Student: The target is thymidine kinase from Bacteroidia, possibly just one domain of it. The site mixes aromatic and aliphatic side chains with lysines and polar groups. How can a 70-residue minibinder cover the greasy parts while satisfying the polar ones?

The target sequence is: MVHIITGDIHSGKSTRFLNLYSQGNREVGLYAKKLYAPDQTIAGYNLVLLPIMDEIPFICLKESVENHGDYYMQGRFAFWKEAFKKGEDYILGSPSEKGVWIDEVGGLELKGLGFDFLLRTLIDSHRDVTFTVRTSLLKSVLDRYNITEYILL

The starting binder is: MSFISQAAEELQAVVYSDPEAAYERLKQRIEEAENGDGGRFSKKQLRKLLELLFQELYHEALEAEEEAAQ

A model of the two together, with the target as the first chain:
Amino acid sequence: MVHIITGDIHSGKSTRFLNLYSQGNREVGLYAKKLYAPDQTIAGYNLVLLPIMDEIPFICLKESVENHGDYYMQGRFAFWKEAFKKGEDYILGSPSEKGVWIDEVGGLELKGLGFDFLLRTLIDSHRDVTFTVRTSLLKSVLDRYNITEYILL
Amino acid sequence: MSFISQAAEELQAVVYSDPEAAYERLKQRIEEAENGDGGRFSKKQLRKLLELLFQELYHEALEAEEEAAQ
């Protein structure tokens, strides 16, 4: 079963994600933890592996990377390709009866990048999935992954 | 209702008016989780979840204050 958490930027999607996740049975997931600069702007993200809480580098500012080939570039951010692979391997190595939680599905996945393969695999195998997505991208994500039955949380 | 969900509701009630008091309350909740039974989560996992939740609530409160000041 697919469950979806929607909202715009700054709408509390990540707060709702964590709150709902904490009510469950220690399922597996990927959470994009914000890293803040001293001026309280977002300077990057670490990928948190749920429930074990291990963190790996994930997203940084474009100007801080030297080898652009190791990253997907989007907006002012560089997305470390290896982090997506590590997150995917962690989820797909987990017991298949556990539901999967993903914060966040967005533009990279709509381009066939990022967690695109992971999402296709989970949905095609009918694994329980909960993910966040910006409201403006919801229709596109439903169309890309052929999601016809879902619950909005 | 999970321990974390109850803590999130309590923190949300105060974080918008007094973020520093909310931070001190977070520290107290972390100590309670480390001394209590976390149920399905380990003490380390509960601490990290509470820290993540507080970070999100704190920055939501900062954004709400900035919008109200405009």
């Amino acid at each position: 079963m697919v469950h979806i958490i929607t909202g715009d930027i700054h709408s509390g999607k990540s707060t709702r994600f964590l709150n709902l996740y904490s009510q469950g049975n220690r399922e597996v997931g990927l959470y994009a933890k914000k890293l803040y600069a001293p001026d309280q702007t977002i300077a990057g993200y670490n990928l948190v592996l749920l429930p074990i809480m291990d963190e790996i580098p994930f997203i940084c500012l474009k100007e801080s990377v030297e080898n652009h080939g190791d990253y997907y570039m989007q907006g002012r951010f560089a997305f470390w390709k290896e982090a997506f692979k590590k997150g995917e391997d962690y989820i797909l190595g987990s017991p298949s009866e556990k539901g999967v939680w993903i914060d966040e599905v967005g533009g990279l996945e709509l381009k066939g990048l990022g967690f695109d393969f992971l999402l296709r695999t989970l949905i095609d195998s009918h694994r329980d999935v909960t993910f966040t997505v910006r409201t403006s991208l919801l229709k596109s994500v439903l169309d890309r992954y052929n999601i016809t039955e879902y619950i909005l949380l | 209702m999970s321990f974390i969900s109850q803590a999130a509701e309590e923190l949300q009630a105060v974080v918008y008016s007094d973020p520093e008091a909310a931070y001190e309350r977070l520290k107290q909740r972390i100590e309670e989780a480390e001394n209590g039974d976390g149920g399905r989560f380990s003490k380390k996992q509960l601490r990290k979840l509470l820290e993540l939740l507080f970070q999100e609530l704190y920055h939501e409160a900062l954004e709400a204050e900035e919008e109200a000041a405009q």

Tutor: The binder lays its third helix across the site, while its first helix and a loop meet the target around Ser22. All structures and outcomes here are computed, and none has been confirmed by experiment.

Student: What happens with L49Y and L53P?

Tutor: They bring a large predicted loss. In the third helix, binder Leu49 rests against target Tyr21 and Met53, while Leu53 grazes target Thr15 and Leu18. The variant has no reliable pose. Proline may disrupt the helix and tyrosine may crowd its neighbors, but their effects cannot be separated.

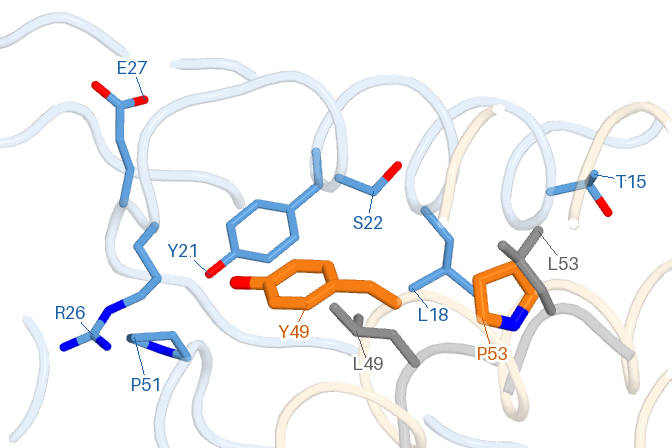
L49Y and L53P overlaid on the earlier pose near target Leu18 and Tyr21, with old side chains gray, new ones orange and target residues blue. Each close-up shows one of several predicted models, with close polar atoms joined by dashes; the text counts only contacts that most of the models share.

Student: And V15I, E20K and H59Q?

Tutor: The calculation disfavors them, and the placement becomes uncertain. Of the original binder residues, only His59 has steady contacts, lying against target Tyr36 and hydrogen-bonding to Gln40. That makes its replacement a suspect, though this trial does not isolate it.

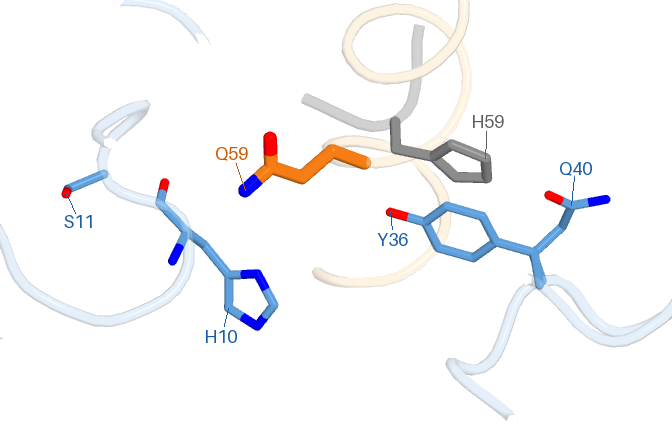
H59Q overlaid on the earlier pose near target Tyr36 and Gln40.

Student: What about F41W with L52A?

Tutor: Predicted binding is about unchanged, so the starting design remains the running best. In the loop, tryptophan keeps phenylalanine's contacts with target Tyr21 and Arg26 but loses Ser22. Alanine only brushes target Leu18 and Tyr31, where leucine packed against both and Lys33. Binder Leu49 also leaves Tyr21. These lost contacts do not explain the even result.

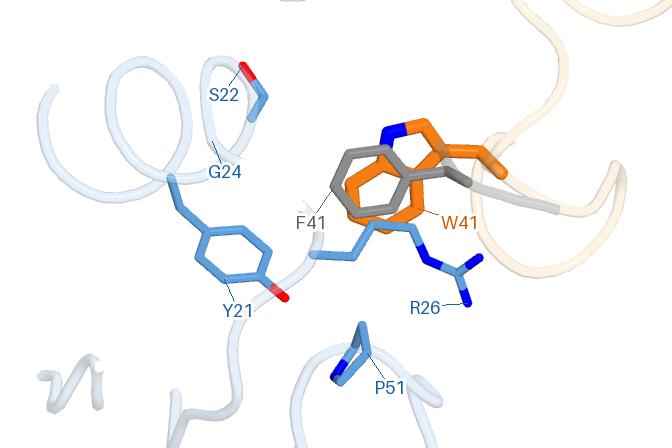
F41W beside target Tyr21, Ser22 and Arg26.

Student: How does I4Q fare?

Tutor: It is a poorer predicted binder, with no dependable pose. Binder Ile4, in the first helix, sits against target Ser22, and a flexible, polar glutamine may supply that surface less well.

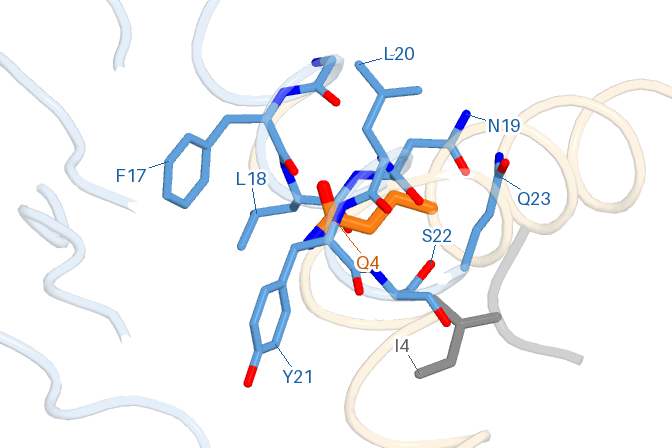
I4Q overlaid on the earlier pose near target Ser22.

Student: Next, E56I, H59M and E60W?

Tutor: They are predicted to impair binding severely. Binder Glu56 touches target Ser14, hydrogen-bonds to Tyr31 and forms a salt bridge with Lys34. His59 bonds to target Gln40, and Glu60 to Thr15. No clear pose emerges, plausibly because hydrophobic replacements leave those polar partners unsatisfied.

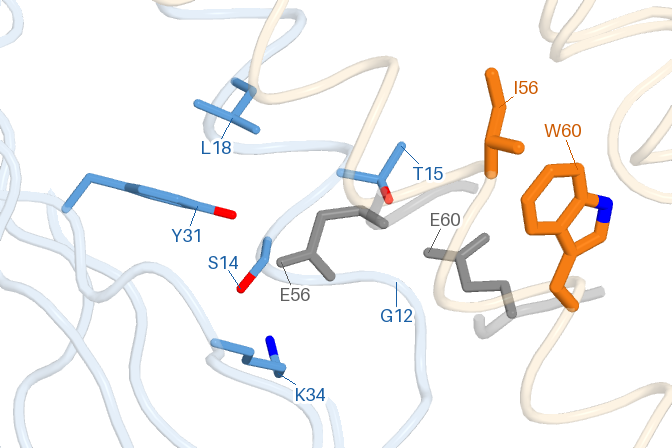
E56I and E60W overlaid on the earlier pose near target Thr15, Tyr31 and Lys34.

Student: What does L62R do?

Tutor: It gives a predicted loss. Binder Leu62, late in the third helix, leans on target Gln40. A long, charged arginine may cover it poorly, though the variant's pose is too uncertain to tell.

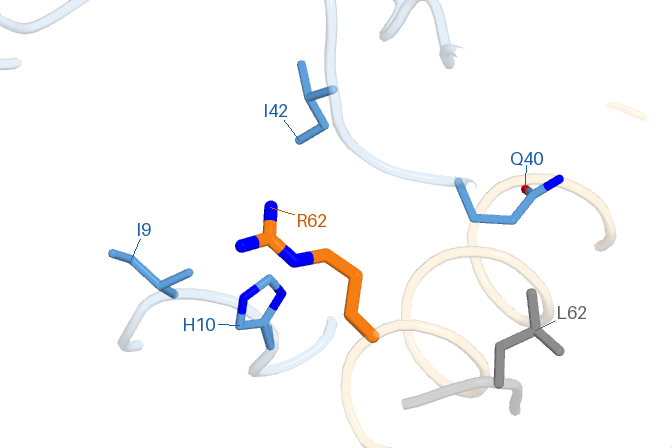
L62R overlaid on the earlier pose near target Gln40.

Student: And S2T, K48Y and L52P?

Tutor: The calculation strongly disfavors this set, and no pose can be trusted. Binder Ser2 only skims target Ser22 and Gln23, Lys48 lies against target Met53, and Leu52 meets Leu18, Tyr31 and Lys33. Proline lacks the backbone NH that a helix uses, so it is a likely but unproven cause.

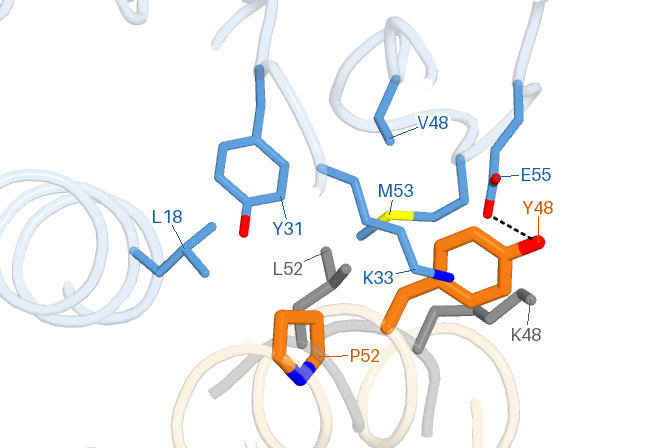
L52P and K48Y near target Leu18, Tyr31, Lys33 and Met53.

Student: How about F41Y, S42M and E63M?

Tutor: They make a poorer predicted binder whose placement is unresolved. Binder Phe41 contacts target Tyr21, Ser22 and Arg26, Ser42 grazes Arg26, and Glu63 hydrogen-bonds to His10. The added hydroxyl or either methionine could be responsible.

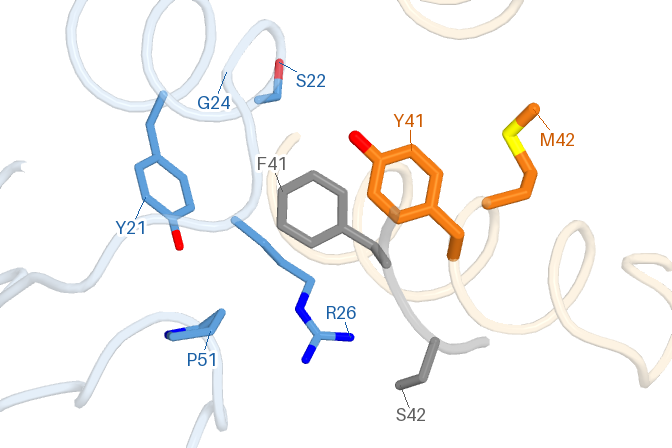
F41Y and S42M overlaid on the earlier pose near target Tyr21 and Arg26.

Student: What comes of R40K?

Tutor: It is favored by the calculation and becomes the running best. In the binder loop, arginine touches and hydrogen-bonds to target Asn25. Lysine instead bonds to the backbone of target Gly24 and packs against Arg26, keeping the existing backbone bond to that residue. Its smaller charged tip may fit this loop more easily.

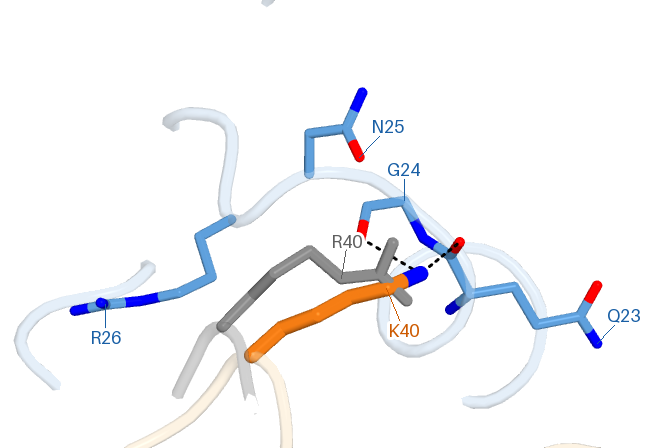
R40K beside target Gly24, Asn25 and Arg26.

Student: On that design, what do Q12S, L53I and H59Q do?

Tutor: They are predicted to impair binding. Binder position 12 has no steady contact either way. Ile53 settles on target Leu18, which leucine only grazed, and Gln59 touches target Tyr36 as histidine did. Binder Gln45 loses target Met53, but no single mutation can be blamed.

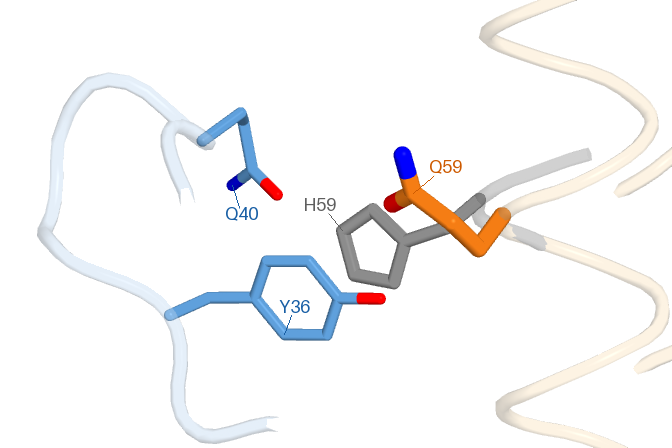
H59Q beside target Tyr36 and Gln40.

Student: And H59Q alone?

Tutor: That too is a predicted loss. Glutamine stays on target Tyr36 and adds a hydrogen bond to Gln40, while binder Gln45 again loses target Met53. Histidine's flat ring may suit the tyrosine better than an amide does. This mutation could account for both earlier losses that include it.

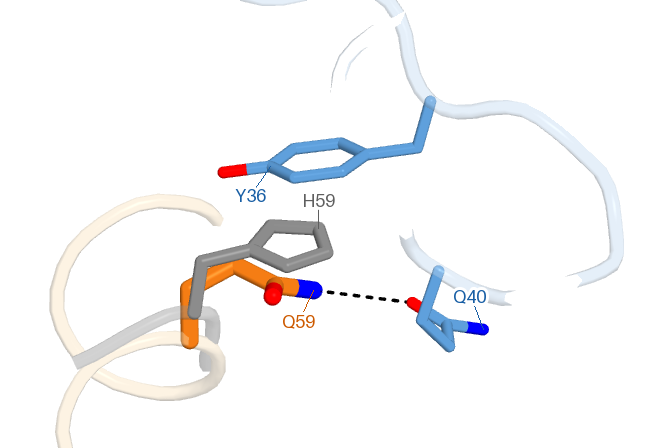
H59Q with target Tyr36 and Gln40.

Student: What about A8V, Q28R and L52M?

Tutor: Together they yield a predicted gain, and all are carried forward. Binder Val8 reaches target Asn19, with which alanine had no steady contact. Met52 keeps leucine's contacts with target Leu18, Tyr31, Lys33 and Met53 and adds Val48. Binder Leu53 now packs against Thr15 and Leu18, while position 28 stays off the interface. Fuller packing is a reasonable explanation, though the credit is shared.

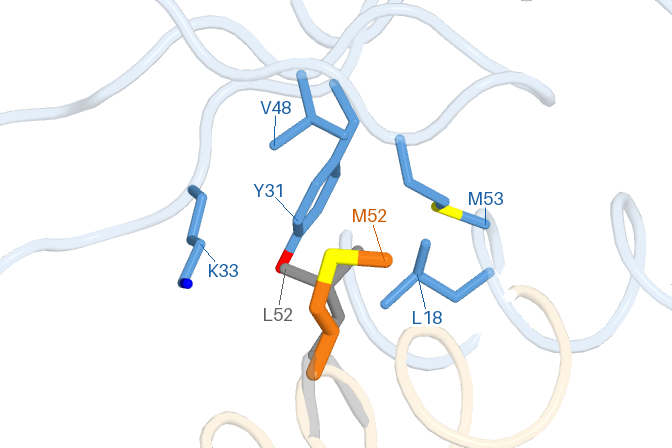
L52M among target Leu18, Tyr31, Lys33, Val48 and Met53.

Student: How do P19M and L53I fare?

Tutor: They make a far better predicted binder, the new running best. Binder Ile53 keeps target Leu18 but gives up Thr15, and Met52 loses target Met53. Position 19, in the binder's second helix, has no steady target contact before or after. The contacts do not explain the gain. Removing proline may steady that helix, or isoleucine may fit Leu18 better.

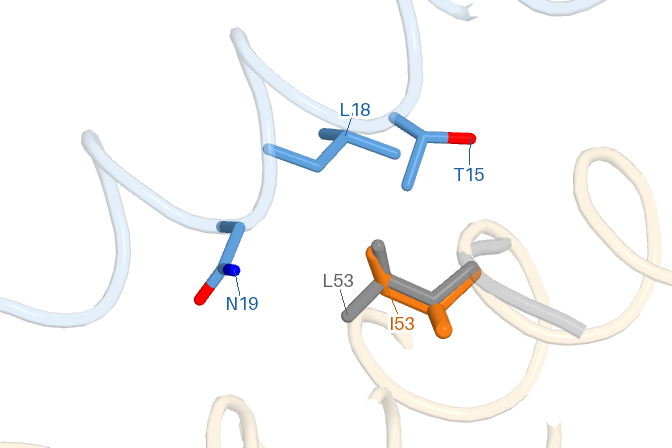
L53I beside target Thr15, Leu18 and Asn19.

Student: What does E63V do?

Tutor: Predicted binding hardly moves, and the running best stands. Valine drops the hydrogen bond from binder Glu63 to target His10, while binder His59 gains packing on target Gln40. The bond to His10 seems dispensable.

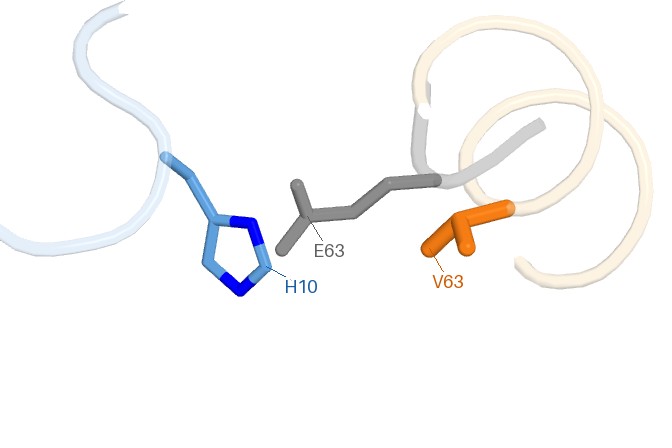
E63V near target His10.

Student: And I4M?

Tutor: It is strongly disfavored by the calculation. Methionine still touches target Ser22, but neighboring binder Ser5 loses its hydrogen bond to target Asn19. Since glutamine was also disfavored, isoleucine's compact, branched shape may matter more than hydrophobicity alone.

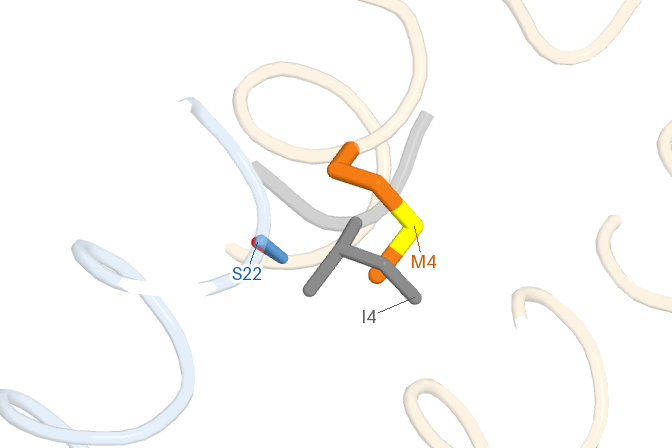
I4M beside target Ser22.

Student: What happens with L57A and E60V?

Tutor: The result is a poorer predicted binder. Binder Leu57 packs on target Thr15 and Glu60 hydrogen-bonds to it, and neither replacement keeps a steady contact. Binder Val8 now reaches Thr15, apparently without making up for the lost pair.

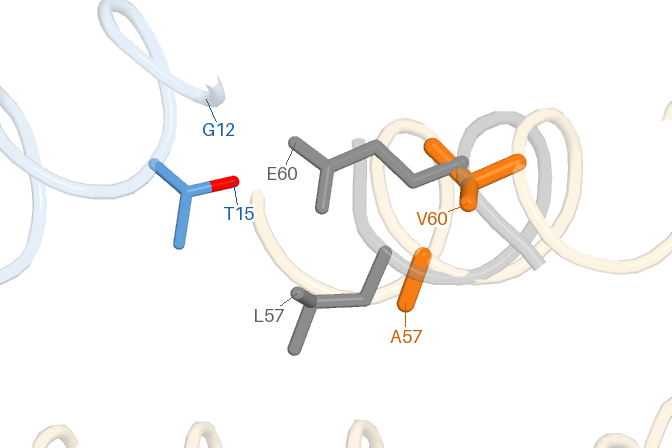
E60V and L57A near target Gly12 and Thr15.

Student: How about E63N?

Tutor: The calculation is essentially indifferent, so Glu63 stays. Asparagine keeps the hydrogen bond to target His10 and also packs against it. As with valine, losing the negative charge seems to matter little.

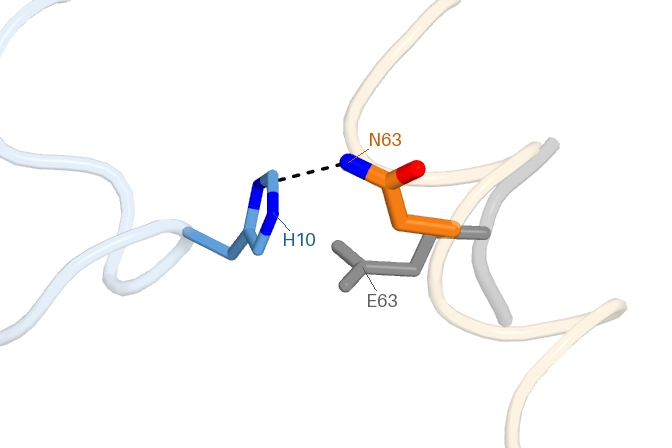
E63N beside target His10.

Student: And I53Y?

Tutor: It causes a large predicted loss. Tyrosine touches target Thr15 and Asn19 as well as Leu18, and binder Lys40 gains target Asn25, but binder Val8 loses Asn19. The bulky ring may displace Val8, so touching more residues need not mean fitting better.

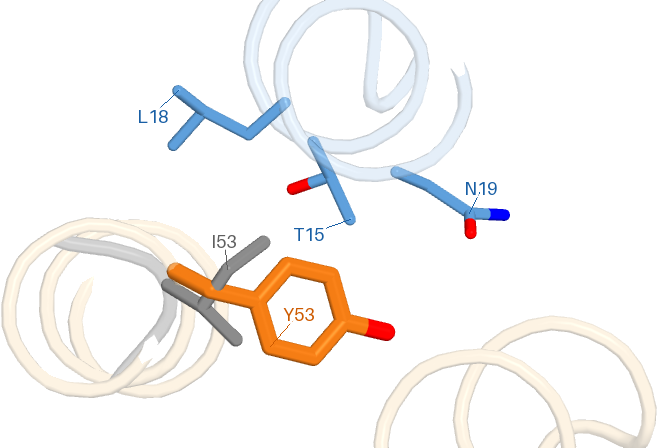
I53Y beside target Thr15, Leu18 and Asn19.

Student: Which design is best overall?

Tutor: The one carrying A8V, P19M, Q28R, R40K, L52M and L53I. It is a far better predicted binder than the start, with a confidently modelled interface.

Its sequence is: MSFISQAVEELQAVVYSDMEAAYERLKRRIEEAENGDGGKFSKKQLRKLLEMIFQELYHEALEAEEEAAQ

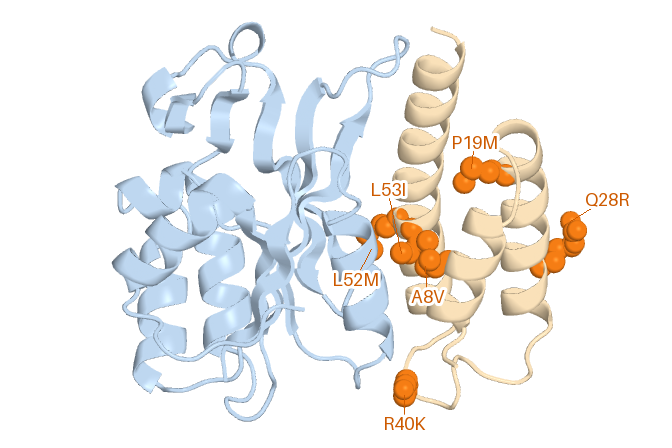
The final complex, with the target pale blue, the binder pale orange and the side chains that differ from the start as orange spheres.

Student: So what does this target want from a binder?

Tutor: The predictions favor a hydrophobic middle on the third helix, with binder Leu49, Met52 and Ile53 covering target Tyr21, Met53, Tyr31 and Leu18. Farther along, they favor keeping binder Glu56 bonded to target Tyr31 and Lys34, Leu57 and Glu60 on Thr15, His59 on Tyr36, and Leu62 on Gln40.

On the other flank, the favored design has branched Ile4 and Val8 against target Ser22 and Asn19, with Ser5 bonding to Asn19 and Gln23. Its Lys40 bonds to the target loop's backbone, and aromatic Phe41 meets Tyr21 and Arg26. Binder position 63 tolerates valine or asparagine.

The predictions argue against glutamine or methionine at binder position 4, tyrosine at 53, glutamine at 59 and arginine at 62. From combined mutations only, they also warn against proline within the third helix and against making its polar contacts hydrophobic at 56, 59 and 60.